Researcher: The target is a DUF1398 domain-containing protein from Bacteroidota: MSTEEVIKQAYATARNYPDLAQKLVEAGIQSYTVEVSSSTILYRLANGKTLLHAREIEPRAIATVFDETDTIQAIRANQQGKTDYPQFMEGIAQAGVRFYDAILTGTNKRVIYVGIGGHYDETIPIA

The starting antibody Fv is: VH: QVQLVQSGAEVKKPGASVKVSCKGSGYNIKSYDLHWVRQAPGQRLEWIGEIVPGEGSAKYNQKFKGRVTLTVDISASTAYMELSSLRSEDTAVYYCARDAFRQGFEIWGQGTLVTVSS VL: DVVMTQSPLSLPVTPGEPASISCRSSQSLLDQFGNSLLNWYLQKPGQSPQLLIYGASYRASGVPDRFSGSGSGTDFTLKISRVEAEDVGVYYCMQHYYFPYTFGQGTKVEIK

Computed backbone of the complex, before any changes:
């Protein structure tokens, strides 16, 4: 199977987030970036290799300035099951998040949410 | 042997409340979200809501907001659905189901018939 | 709410023959990772629903390989290559991409 197919299968079959992270790491993914406006994903592998997954969708409007409180609220609402994934993406867009990066390897695994004027990061939860 | 075992059938009058239990066994209840789904006679399945046991939080289908409460007792490995202000159209089989993240509802309880009649 | 529409609603079959059920979603179920959050369930007479297919095309554990799912985005198909007597019941598609999660009307498969 191609790396792209392995990644797609990981997202289709994972039973929880730690399982997803393990499947992505086993596929060679070290980190990935999600562009909040377009939902474009840049996967990063070893030795500078990358995979770009772009979609043809209407871009999501993003608030001009990053708001940490609103970012945290959007994240917590999703973790609490109050939002689906499209609602989560809209929430962080309204909070001014332009992209986020998931770091799946190394000693400091985390997600970093970035916008103009700020950022927020937190450790990837363990099951 | 993962199982979801629900409480027995109930007969209620309009205006009453019902509380259906769903006991999970063979797994850690905190590791999976639980959902409630109902099926009125001859009708399609209808999602009621979810409870996130690890967070203790719930999300409801707007159709039931204000009448349904989802809770969990982690020490008893049991989730509860309480539906108030019952109407005859609430007569249905109520199911709990375990959500396996990307795979959706993989394991279902046996169902609990709730009959609402005057 | 996302409307799920199944066709046909009733499907009489002869054992050993193929069967096909379609499901259409009023909105795309394709997520940003390239998967469609569409499941198929079978509810046998007197039983709870059981998961057959998830992610449009992945068979759940223990499901025979005569069941297959296909489609992406808005149009989905469940196929049974050779219907057996134990396959009778009502088949439902479900989307779990948007709250509230929604089901199709059901397709009743029965032996003619």
């Amino acid at each position: 199977m191609s790396t792209e197919e392995v990644i797609k299968q990981a997202y289709a079959t994972a039973r929880n987030y730690p399982d997803l992270a393990q499947k992505l790491v086993e596929a060679g993914i070290q980190s990935y970036t999600v562009e909040v406006s377009s939902s474009t994903i840049l996967y990063r592998l070893a030795n500078g290799k990358t995979l770009l997954h772009a979609r043809e969708i209407e871009p999501r409007a993003i608030a001009t300035v990053f708001d940490e409180t609103d970012t945290i609220q959007a994240i917590r609402a999703n973790q609490q099951g109050k939002t689906d994934y499209p609602q989560f993406m809209e929430g962080i867009a309204q909070a001014g998040v332009r992209f986020y990066d998931a770091i799946l390897t190394g000693t400091n695994k985390r997600v970093i949410y970035v916008g103009i004027g700020g950022h927020y990061d937190e450790t990837i939860p363990i099951a | 042997q993962v199982q979801l075992v629900q409480s027995g059938a109930e007969v209620k009058k309009p205006g009453a409340s019902v509380k259906v239990s769903c006991k999970g066994s063979g797994y850690n209840i905190k590791s999976y979200d639980l959902h409630w789904v109902r099926q009125a006679p001859g009708q399609r399945l209808e999602w009621i809501g979810e409870i996130v046991p690890g967070e203790g939080s719930a999300k409801y289908n707007q159709k039931f907001k204000g009448r349904v409460t989802l809770t969990v007792d982690i020490s008893a490995s049991t989730a509860y659905m309480e539906l108030s202000s019952l109407r005859s159209e609430d007569t249905a089989v109520y199911y709990c189901a375990r959500d396996a993240f990307r795979q959706g509802f993989e394991i279902w309880g046996q169902g609990t018939l709730v009959t609402v009649s005057s | 709410d996302v409307v799920m529409t199944q066709s046909p609603l009733s499907l009489p079959v002869t054992p050993g023959e193929p069967a096909s059920i379609s499901c259409r979603s009023s909105q795309s179920l394709l997520d940003q990772f390239g998967n469609s959050l569409l499941n198929w369930y079978l509810q046998k007479p007197g039983q709870s629903p059981q998961l057959l297919i998830y992610g449009a095309s992945y068979r759940a554990s223990g499901v025979p390989d005569r069941f297959s799912g296909s489609g992406s985005g808005t149009d989905f198909t469940l196929k049974i290559s050779r219907v057996e007597a134990e396959d009778v019941g009502v088949y439902y598609c479900m989307q779990h991409y948007y709250f509230p999660y929604t089901f199709g009307q059901g397709t009743k498969v029965e032996i003619k």

Modeller: All structures and binding effects here come from computation rather than measurement.

Researcher: Numbering each chain sequentially, what does light Phe99Glu do?

Modeller: Predicted binding is much weaker. In CDR-L3, the phenylalanine rests against target Thr83 and Asp84, and its backbone hydrogen-bonds to Asp84. The variant cannot be placed reliably, but losing the ring and bringing a negative charge near an aspartate are both plausible causes.

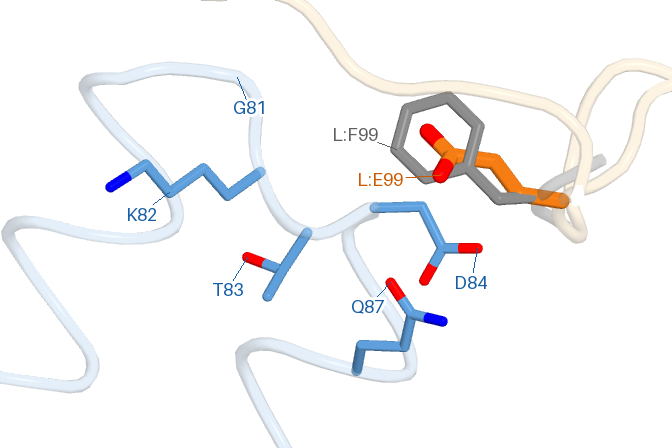
Light Phe99Glu, with the old side chain gray, the new one orange, and target residues including Thr83 and Asp84 blue. Throughout, dashed lines are the polar contacts of just the one model drawn; only those that persist from model to model count as bonds in the text.

Researcher: And heavy Phe101Gly?

Modeller: This variant is expected to be a much weaker binder. The CDR-H3 phenylalanine lies against target Ala14, Arg15, Asn16 and Leu20. With glycine, no dependable complex emerges, probably because a broad contact surface disappears and the loop becomes more flexible.

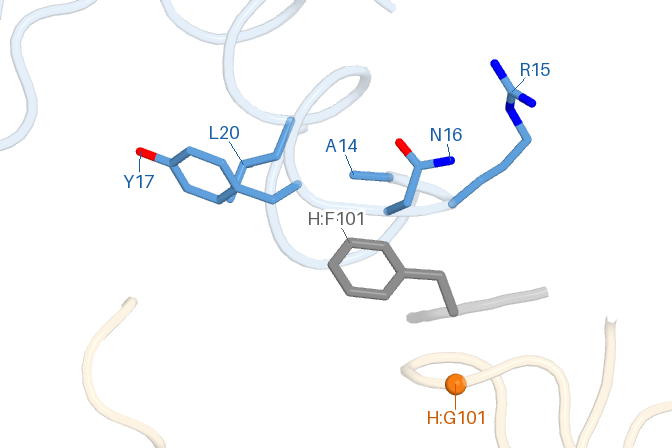
Heavy Phe101Gly beside target Ala14, Arg15, Asn16, Tyr17 and Leu20.

Researcher: What about heavy Glu55Tyr, in CDR-H2?

Modeller: Predicted binding is stronger, and this becomes the baseline. Glutamate contacts target Gln80, whereas tyrosine also reaches Gln79. An aromatic ring presumably gives these neighbouring helix glutamines a wider surface to lie against.

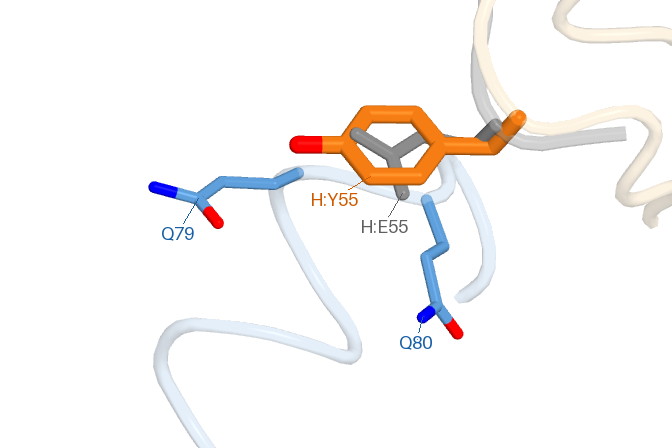
Heavy Glu55Tyr with target Gln79 and Gln80.

Researcher: How does heavy Gln103Leu fare?

Modeller: It is expected to be a weaker binder, so glutamine stays. This CDR-H3 glutamine touches target Thr13 and hydrogen-bonds to its backbone. Leucine still touches Thr13 and reaches Arg15, while heavy Arg102 gains contact with target Ala12. But leucine's side chain cannot form the hydrogen bond, and the added contacts apparently fail to repay that loss.

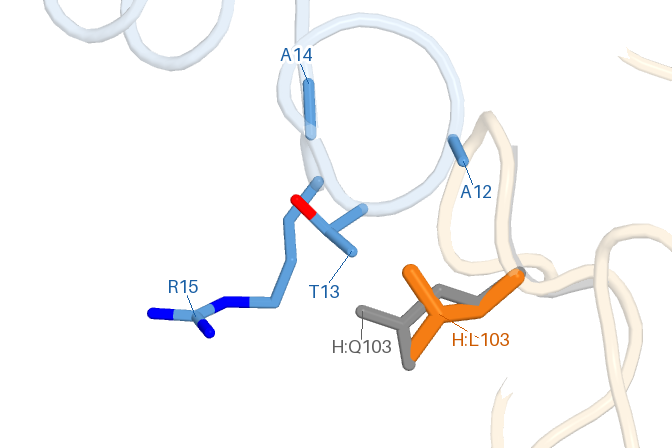
Heavy Gln103Leu alongside target Ala12 through Arg15.

Researcher: What happens with light Leu30Asp?

Modeller: Predicted binding is essentially unchanged, and leucine is kept. In CDR-L1, it only grazes target Arg55. Aspartate hydrogen-bonds to that arginine through its backbone, which needs no particular side chain. No salt bridge appears, which may be why the charge brings no benefit.

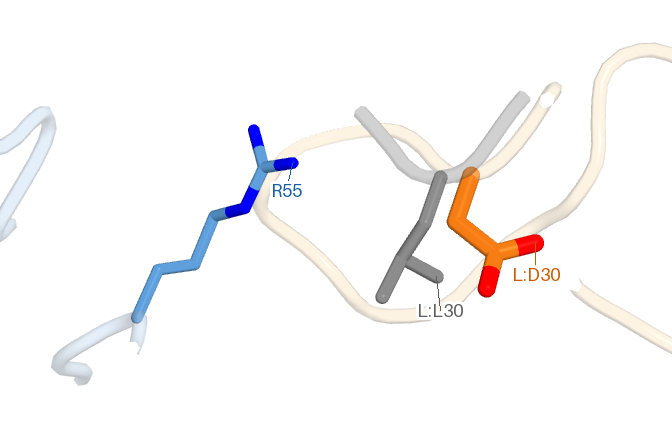
Light Leu30Asp near target Arg55.

Researcher: And light Tyr58Thr, in CDR-L2?

Modeller: Predicted binding is weaker, so the baseline stands. Tyrosine spans target Gln9, Ala12 and Thr13 along a helix, while threonine just brushes Ala12. It seems too short to cover that surface.

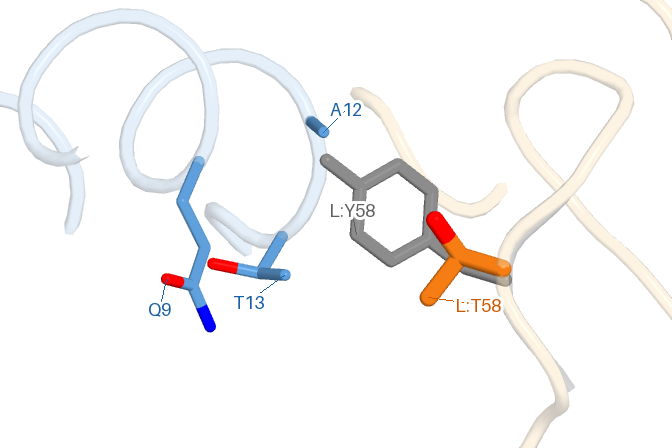
Light Tyr58Thr facing target Gln9, Ala12 and Thr13.

Researcher: What does light Asn35Val do?

Modeller: The variant is expected to be a stronger binder and becomes the baseline. The CDR-L1 asparagine contacts target Lys8 and Ala12 and hydrogen-bonds to the Lys8 backbone. Valine gives up that bond and settles against Tyr11 and Ala12. Their ring and methyl group probably suit a small hydrophobic partner, which is also easier to withdraw from water than an amide.

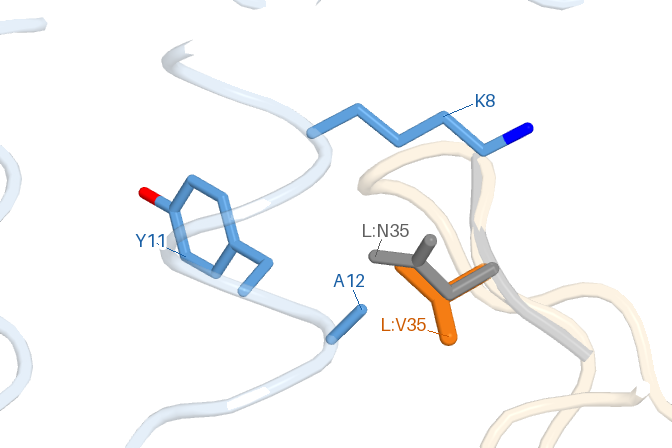
Light Asn35Val with target Lys8, Tyr11 and Ala12.

Researcher: How about heavy Arg102Gly?

Modeller: Predicted binding is far weaker, and the change is dropped. This CDR-H3 arginine lies against target Tyr11 and Ala14, hydrogen-bonds to the Tyr11 backbone, and forms a backbone-to-backbone bond with Ala14. The variant's placement is uncertain, but removing the side chain and loosening the loop could disrupt this whole arrangement.

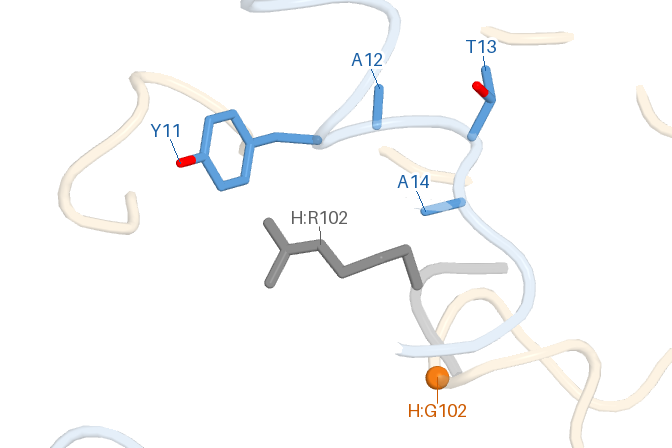
Heavy Arg102Gly, overlaid on the earlier design's pose, with target Tyr11 through Ala14.

Researcher: What about light Tyr58Ser?

Modeller: Against the current baseline, predicted binding is much weaker. Tyrosine's contacts with target Ala12 and Thr13 give way to glancing ones with Gln9 and Ala12, and heavy Arg102 no longer rests against target Ala14. Serine and threonine both retain a hydroxyl, which suggests that the ring's size and reach are what matter. Tyrosine stays.

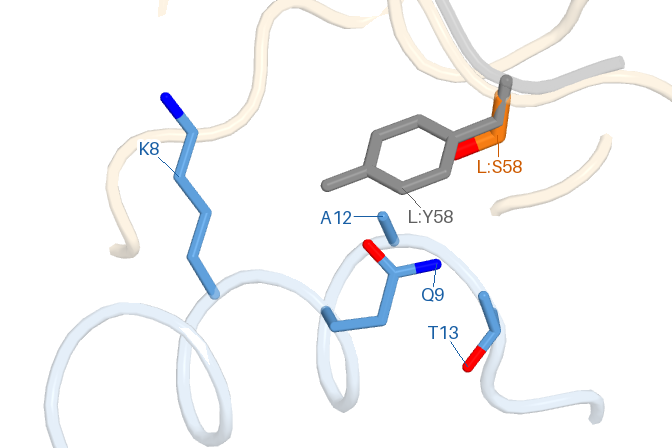
Light Tyr58Ser beside target Lys8, Gln9, Ala12 and Thr13.

Researcher: And light Gln32Asp, in CDR-L1?

Modeller: It is expected to be a stronger binder, giving a new baseline. Glutamine touches target Ser39 and Tyr85, hydrogen-bonding to Tyr85 and, through its own backbone, to His53. Aspartate preserves all of that and adds a hydrogen bond to Ser39 and a salt bridge with Arg55. Light Tyr97 also gains contact with target Tyr85. The carboxylate seems well placed between hydroxyl donors and a positive charge, whereas the same side chain at light position 30 forms no salt bridge.

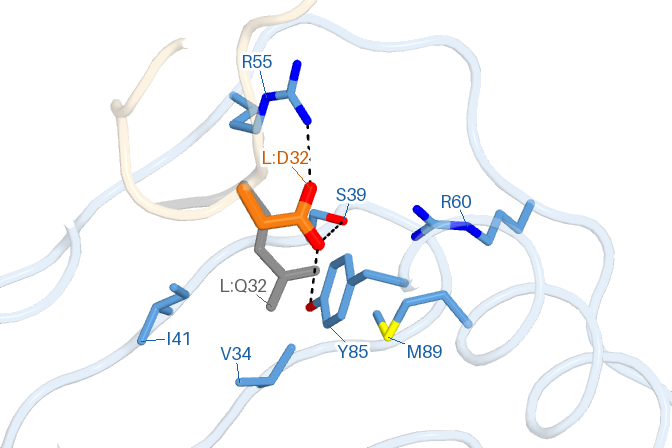
Light Gln32Asp among target residues including Ser39, Arg55 and Tyr85.

Researcher: What does heavy Arg102Met give?

Modeller: Predicted binding is weaker, so arginine remains. Methionine keeps the contacts with target Tyr11 and Ala14 and the backbone bond to Ala14, and also touches Ala12, but loses the hydrogen bond to the Tyr11 backbone. Taken with glycine's larger penalty, this suggests that arginine's long stem and polar tip both contribute.

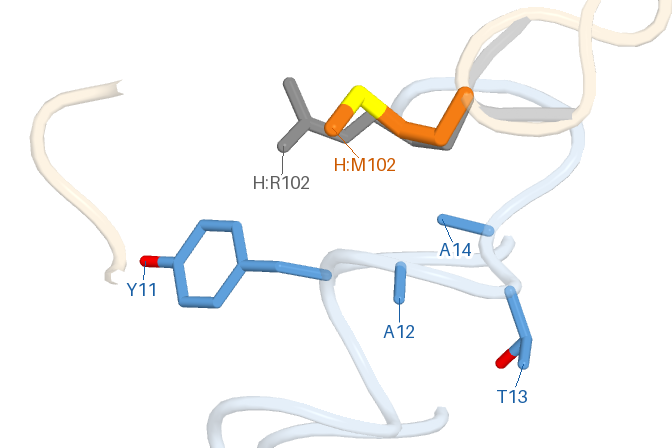
Heavy Arg102Met next to target Tyr11 through Ala14.

Researcher: How does heavy Glu50Gly compare?

Modeller: Predicted binding stays about the same, and the change is not adopted. The CDR-H2 glutamate touches target Gly81, while glycine has no consistent contact. Elsewhere, heavy Tyr32 gains a hydrogen bond to target Arg15. Either the lost contact matters little or the new bond offsets it.

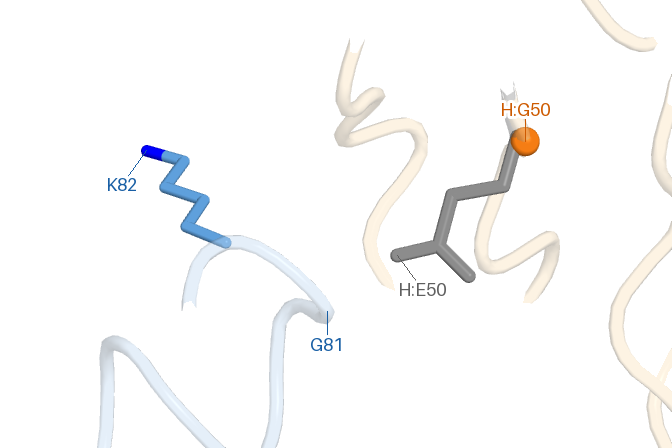
Heavy Glu50Gly near target Gly81 and Lys82.

Researcher: And heavy Val52Tyr, in the same loop?

Modeller: This variant is expected to be a weaker binder, so valine stays. Valine sits against target Gln80, which tyrosine only skims. Heavy Glu50 also loses its contact with target Gly81, and heavy Ser57 its packing against Gln80. The larger ring probably fits poorly and displaces its neighbours.

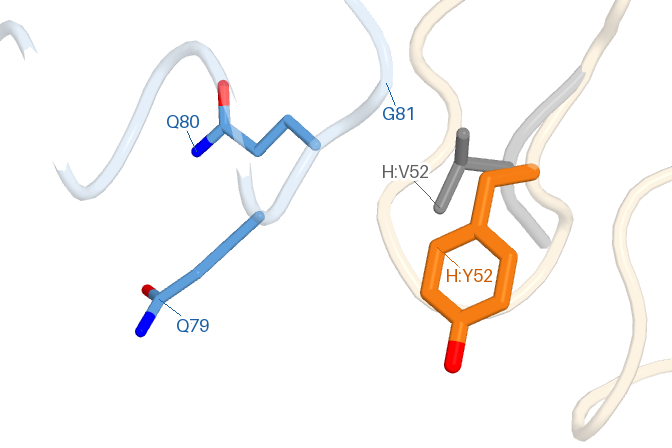
Heavy Val52Tyr with target Gln79, Gln80 and Gly81.

Researcher: What about light Tyr54Ala, in the framework?

Modeller: Predicted binding is about equal, and the baseline is retained. Tyrosine touches target Thr13, and alanine makes no lasting contact. That interaction appears dispensable, unlike those of light Tyr58 on the same target helix.

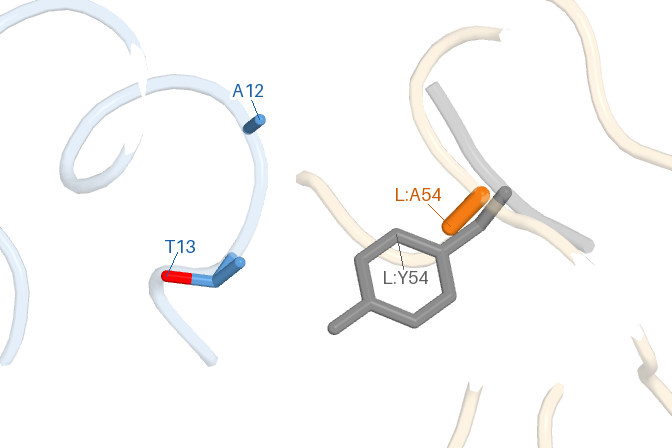
Light Tyr54Ala beside target Ala12 and Thr13.

Researcher: Which design comes out best overall?

Modeller: The one with heavy Glu55Tyr + light Asn35Val + light Gln32Asp. It is expected to be a much stronger binder than the start, and its interface is predicted with confidence. Its sequence is: VH: QVQLVQSGAEVKKPGASVKVSCKGSGYNIKSYDLHWVRQAPGQRLEWIGEIVPGYGSAKYNQKFKGRVTLTVDISASTAYMELSSLRSEDTAVYYCARDAFRQGFEIWGQGTLVTVSS VL: DVVMTQSPLSLPVTPGEPASISCRSSQSLLDDFGVSLLNWYLQKPGQSPQLLIYGASYRASGVPDRFSGSGSGTDFTLKISRVEAEDVGVYYCMQHYYFPYTFGQGTKVEIK

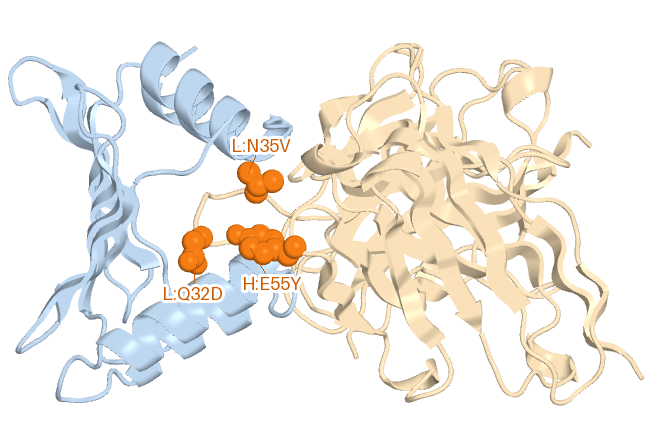
The whole final complex, with the target pale blue, the binder pale orange and the side chains that differ from the start as orange spheres.

Researcher: So what does this target want from a binder?

Modeller: Around target Tyr11 to Asn16, the predictions favor aromatic rings at heavy 101 and light 58, a small hydrophobic residue at light 35, and heavy Arg102 and Gln103 to hydrogen-bond to the target's backbone. Elsewhere, they favor aspartate at light 32 between target Ser39, Arg55 and Tyr85, and phenylalanine at light 99 against target Thr83 and Asp84. By target Gln80, they prefer tyrosine at heavy 55 but a compact valine at heavy 52.

Light 30, light 54 and heavy 50 tolerate the changes tried, without gain. The predictions argue against shrinking the rings at heavy 101 or light 58, removing the polar tips at heavy 102 or 103, adding bulk at heavy 52, and putting an acid at light 99 beside target Asp84.